# Reshaping a minibinder against a DUF6318 family protein

Our target is a DUF6318 family protein from Micrococcaceae.

Here is its sequence: MPVPVMPDLAKENSKVGLEAFIGYYYAQLSYSYETGSTEQLAPLSSPTCTLCTSLRKGIEAGWQDGRWIAGATIRSATVETTFDLSASTQVAAVQVIQEPIEIRDKEGSLYQEPTVATNSASRAELRFADQRWLLVDLGLIR

And here is the starting minibinder: DDELFDIALALIKSMLKNGDVEAAYKLFERLYKEFLDDADKDDEKKEKYADVFKEFFEEFKKRMQ

Here is the predicted structure of the unmutated complex.
Amino acid sequence: MPVPVMPDLAKENSKVGLEAFIGYYYAQLSYSYETGSTEQLAPLSSPTCTLCTSLRKGIEAGWQDGRWIAGATIRSATVETTFDLSASTQVAAVQVIQEPIEIRDKEGSLYQEPTVATNSASRAELRFADQRWLLVDLGLIR
Amino acid sequence: DDELFDIALALIKSMLKNGDVEAAYKLFERLYKEFLDDADKDDEKKEKYADVFKEFFEEFKKRMQ
């Protein structure tokens, strides 16, 4: 199981750096679903991102008691942002594609009804500070 | 918040370019509903975006036949 590595581009305060960071965030989120490890996912978001926290906690809960998560692959297929260097935060619209989530108990039986595959748009809000990007809010575009 | 609205419209265009027509249409429907709700109270937004939505309807009509 290869751990995603943050590309050097995702460390730049630029439009393409922001886009690369968003890609890295979803790669870490997908890895966390597959492994139950949220240690490298957690520092990518701020406590202000309540959805980010809920996703981590949901993954951790899914892996308790000998349970494991199957499927759940998630990726950012398309990212749009105006990127304004003078702004304190950056806003992006992200096309997020996720496979169904299956959670199985230690005997291999379904723990709950699998989720439906999704292909939806999310709003992401990010801040660059201390030489790194931080996801400060995330939610579905309503 | 016109910034998010404009960014989301750009995402629809990118999704169409990539061939994700059904997903683009779902996002388009959500933005159109927001536009209709806002346009009832905001003549400036109605005037600004009416032609944009007309062009999207024509494009979806072509792509979904």
């Amino acid at each position: 199981m290869p751990v995603p590595v943050m590309p050097d581009l995702a460390k730049e305060n630029s439009k393409v750096g922001l886009e690369a960071f968003i890609g890295y965030y979803y790669a870490q989120l997908s890895y966390s679903y597959e492994t139950g490890s949220t240690e490298q996912l957690a520092p990518l978001s701020s406590p202000t991102c309540t959805l980010c926290t809920s996703l981590r906690k949901g993954i951790e809960a899914g892996w308790q008691d000998g349970r494991w998560i199957a499927g759940a692959t998630i990726r950012s297929a398309t990212v749009e942002t105006t990127f304004d260097l003078s702004a304190s935060t950056q806003v992006a619209a992200v096309q997020v594609i996720q496979e169904p989530i299956e959670i199985r108990d230690k005997e291999g039986s379904l723990y709950q009804e699998p989720t439906v595959a999704t292909n939806s748009a999310s709003r992401a809000e990010l801040r660059f500070a201390d030489q790194r990007w931080l996801l400060v809010d995330l939610g579905l575009i309503r | 918040d016109d910034e998010l609205f404009d960014i989301a419209l750009a995402l629809i265009k990118s999704m169409l370019k990539n061939g994700d027509v059904e997903a683009a249409y779902k996002l388009f429907e959500r933005l159109y509903k927001e536009f209709l709700d806002d346009a009832d109270k905001d003549d400036e937004k109605k005037e600004k975006y009416a032609d944009v939505f007309k062009e999207f309807f024509e494009e979806f009509k072509k792509r979904m036949q």

Every structure and every change in binding that follows is computed, not measured.

## 1. L4Q

We begin with L4Q, which is predicted to bind worse than the starting design. L4, in the binder's first helix, rests against target R123. Glutamine keeps that contact but is more polar, so it may suit the arginine's hydrocarbon stem less well.

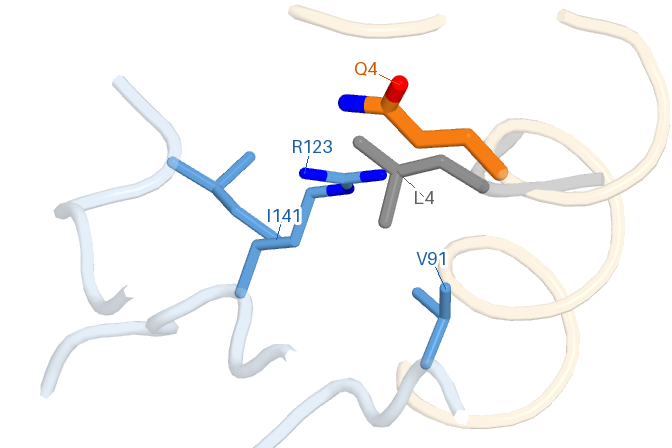
L4Q, with the old side chain in gray, the new one in orange, and target V91, R123 and I141 in blue. Throughout, dashed lines are the polar contacts of just the one model drawn; the text goes by what most predictions agree on, which may be fewer bonds.

## 2. L4Y

Now L4Y, and its computed consequence for complex formation is a loss. Tyrosine still meets target R123 and also reaches I141. Extra contact is not enough, perhaps because this spot prefers a smaller, aliphatic side chain.

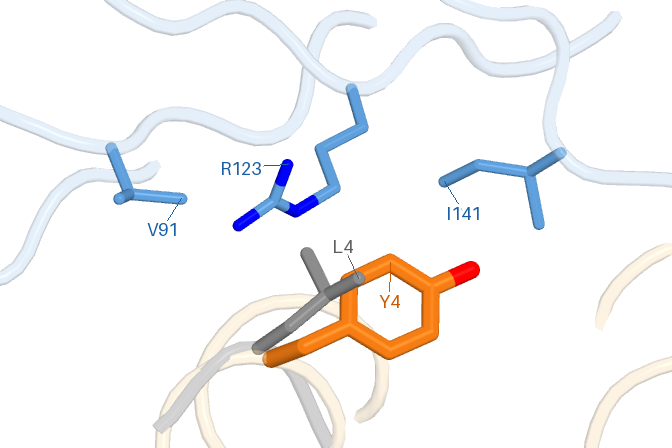
L4Y beside target V91, R123 and I141.

## 3. A10L

After A10L, the predicted affinity is about the same. Alanine and leucine both lie against target E80 from the first helix, and the added bulk finds no new partner. We keep alanine.

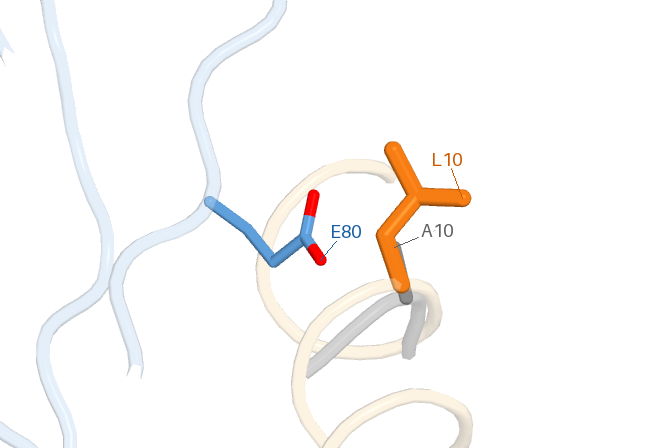
A10L beside target E80.

## 4. F5I

In the F5I mutant, modelled binding is weaker than in the starting design. Neither side chain at this first-helix position touches the target consistently, and binder L4 even gains contact with target I141. The contacts do not explain this result.

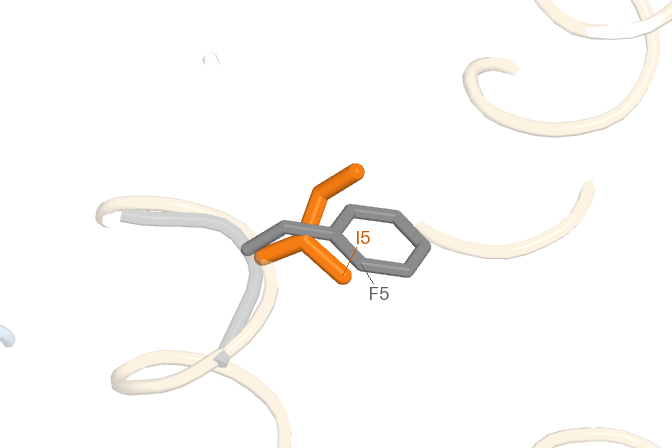
F5I, with no target residue close enough to draw.

## 5. L11V

Change the first helix by L11V, and the binder's predicted hold is looser. Leucine spans target T78, E80, A93 and Q95, all on strands. Valine keeps A93 and Q95 and adds A121, but gives up T78 and E80.

Elsewhere, binder I7 loses target E80 and T82, binder L4 gains target I141, and binder E3 trades its hydrogen bond to target T82 for a salt bridge with R123. The shorter side chain may be reseating the helix.

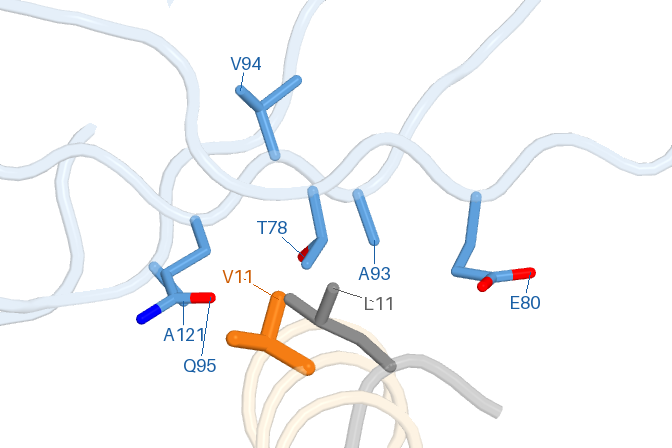
L11V among target T78, E80, A93, Q95 and A121.

## 6. A23M

Against the starting design, A23M is predicted to do worse. In the second helix, A23 touches target N119. Methionine extends to target S120 and A121, and binder D20 gains a hydrogen bond to target N119, but binder L11 loses target Q95. The extra bulk may disturb the neighboring fit.

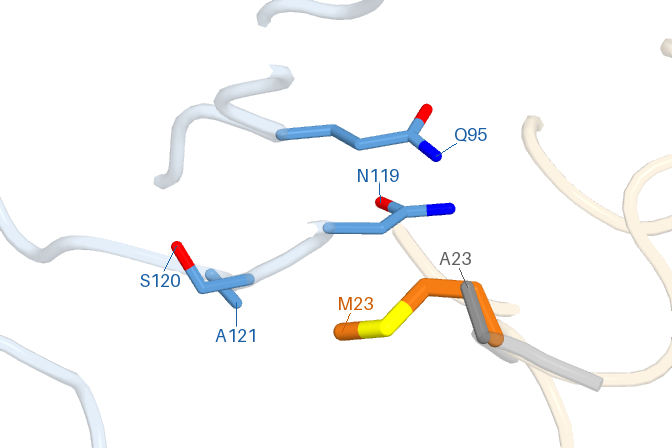
A23M near target Q95, N119, S120 and A121.

## 7. A23Y

For A23Y, the computed consequence is a large loss of binding. Tyrosine touches only target N119, as alanine does, and binder L11 again loses target Q95. Together, the mutants at position 23 suggest that there is little room here.

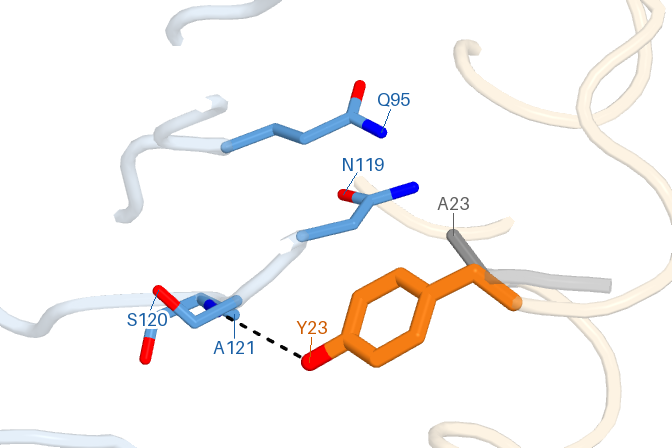
A23Y near target Q95, N119, S120 and A121.

## 8. S14K

After S14K, the predicted affinity is higher. Serine, in the first helix, hydrogen-bonds to target E80. Lysine forms a salt bridge with E80, lies along target T78 and E80, and hydrogen-bonds to the backbone of target V79.

Its reach and positive charge plausibly outweigh the loss of the hydrogen bond from binder N18 to target T78. We carry S14K forward as the best design so far.

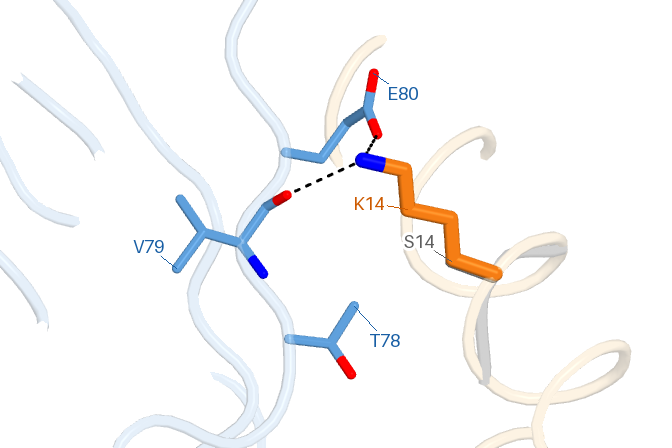
S14K beside target T78, V79 and E80.

## 9. L11G

In the L11G mutant, binding is expected to be far weaker than in the best design so far. Leucine covers target T78, V79, E80 and A93. With glycine, the binder cannot be placed reliably, so we have no new contacts to read. Glycine probably removes a hydrophobic anchor and may also destabilize the helix.

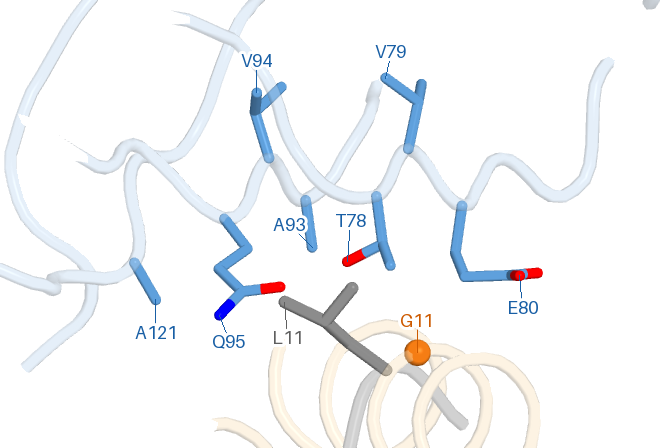
L11G among target T78, V79, E80, A93 and Q95.

## 10. L4Y

Make the L4Y mutation again, now with K14 in the binder, and the predicted hold is far looser. As before, tyrosine keeps leucine's contact with target R123 and adds I141. These contacts do not tell us why the penalty is so large.

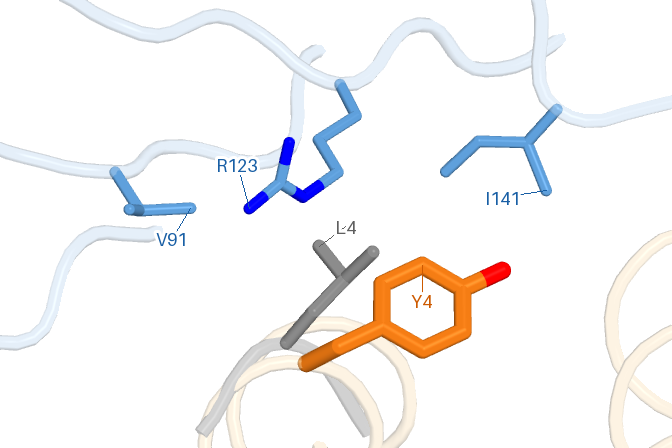
L4Y with target V91, R123 and I141.

## 11. K26R

Compared with the best design so far, K26R is predicted to be roughly equivalent. K26, in the second helix, has no lasting target contact. Arginine hydrogen-bonds to the backbone of target N119, and binder N18 regains its bond to target T78. Such bonds may merely replace bonds to water. We keep lysine.

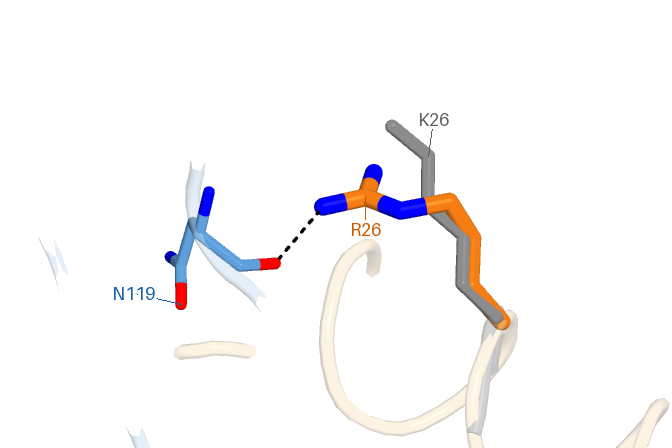
R26 of the K26R mutant beside target N119.

## 12. R30I

Take R30I, and the computed consequence for complex formation is a gain. At this stage R30, in the second helix, lies against target R142. Isoleucine contacts both I141 and R142 at the end of the target chain. Meanwhile, binder L27 loses target I141, and binder N18 recovers its hydrogen bond to target T78.

A reasonable reading is that isoleucine offers I141 a hydrophobic partner while removing a positive charge beside R142. The best design so far is now S14K+R30I.

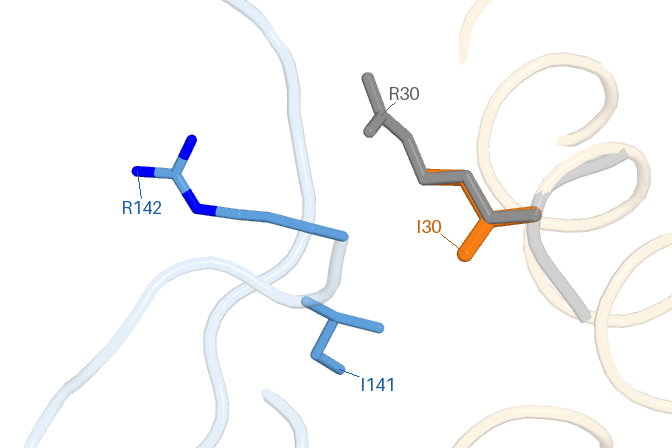
R30I beside target I141 and R142.

## 13. M15F

After M15F, the predicted affinity is much lower. Both side chains meet target Q95 from the first helix, so the contacts alone give no explanation. Possibly a rigid ring cannot settle where flexible methionine does.

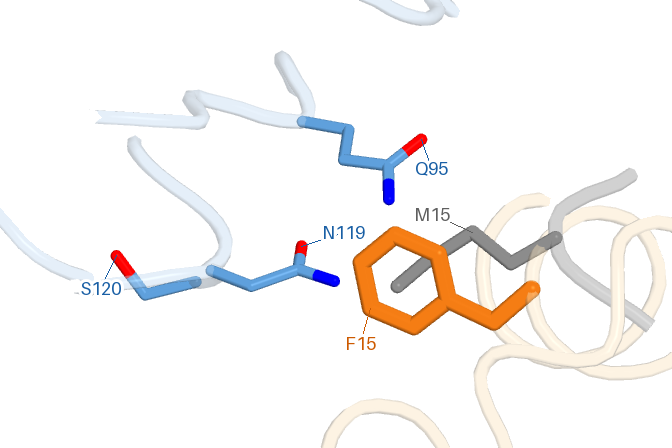
M15F near target Q95, N119 and S120.

## 14. A10K

In the A10K mutant, modelled binding is about as strong as in the best design so far. Lysine touches target E80, just as alanine does, but forms no salt bridge. An opposite charge nearby apparently needs suitable geometry to help. Alanine stays.

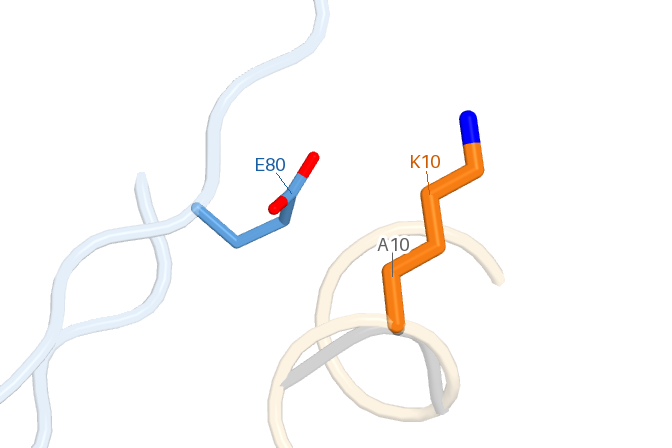
A10K beside target E80.

## 15. L27F

Change the second helix by L27F, and the predicted hold is much looser. Leucine sits against target A121. Phenylalanine spreads to N119 and S120 as well, while binder N18 loses its hydrogen bond to target T78. As at position 23, added bulk may push the binder out of its preferred fit.

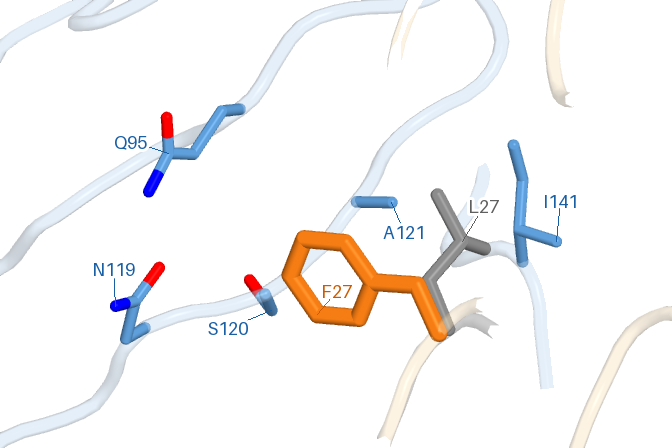
L27F among target Q95, N119, S120, A121 and I141.

## 16. L11Y

Set against the best design so far, L11Y is predicted to bind far worse. Leucine nestles against target T78, V79, E80 and A93, whereas the tyrosine mutant yields no trustworthy arrangement of the complex. Taken with valine and glycine, this suggests a site closely matched to leucine's size and shape.

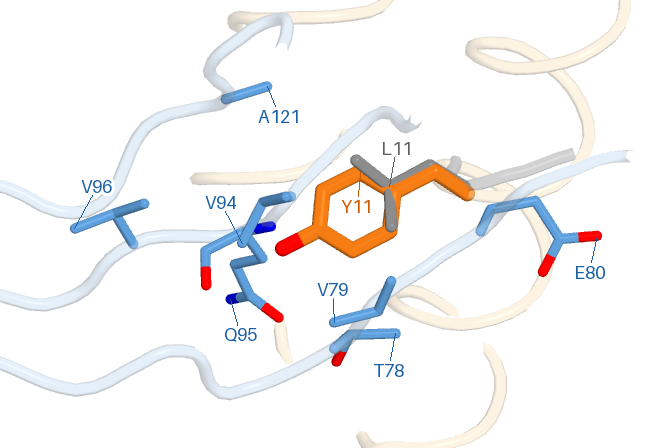
L11Y laid onto the earlier design's pose, with target T78, V79, E80 and Q95.

## What this target wants

The best design overall is S14K+R30I. It is predicted to bind far better than the start, and its interface is modelled with confidence.

Here is its sequence: DDELFDIALALIKKMLKNGDVEAAYKLFEILYKEFLDDADKDDEKKEKYADVFKEFFEEFKKRMQ

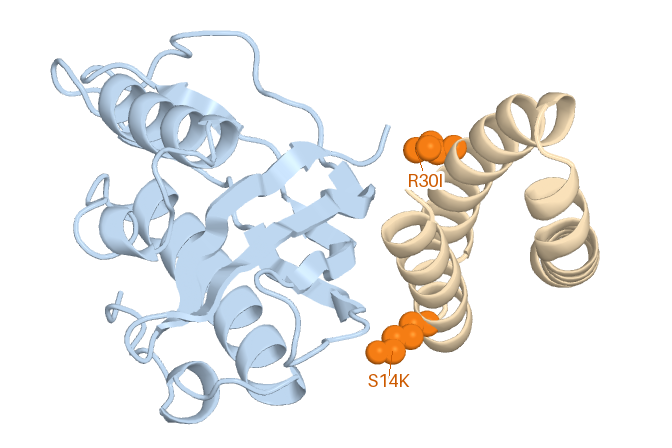
The whole final complex, with the target in pale blue, the binder in pale orange, and the S14K+R30I side chains as orange spheres.

So what do the predictions favor? On the binder's first helix, they favor aliphatic side chains laid across the target's strands. L11 covers target T78, V79, E80 and A93, L4 meets target R123, and flexible M15 meets target Q95. Binder I7, which we never vary, contacts target E80, T82, V91 and A93.

Around that core, they favor a long, positive side chain at binder position 14, reaching target E80 and the V79 backbone, and a hydrophobic one at position 30, beside target I141 and R142. Binder E3, N18 and D20 hydrogen-bond to target T82, T78 and Q95 respectively, though no mutant tests them directly. Binder positions 10 and 26 accept the mutations we try without a clear benefit.

Finally, the predictions favor keeping binder F5, keeping position 23 small, and avoiding both a shorter side chain at 11 and aromatic rings at 4, 11, 15, 23 and 27. On this surface, they appear to reward matched shape and well-placed charge more than added bulk.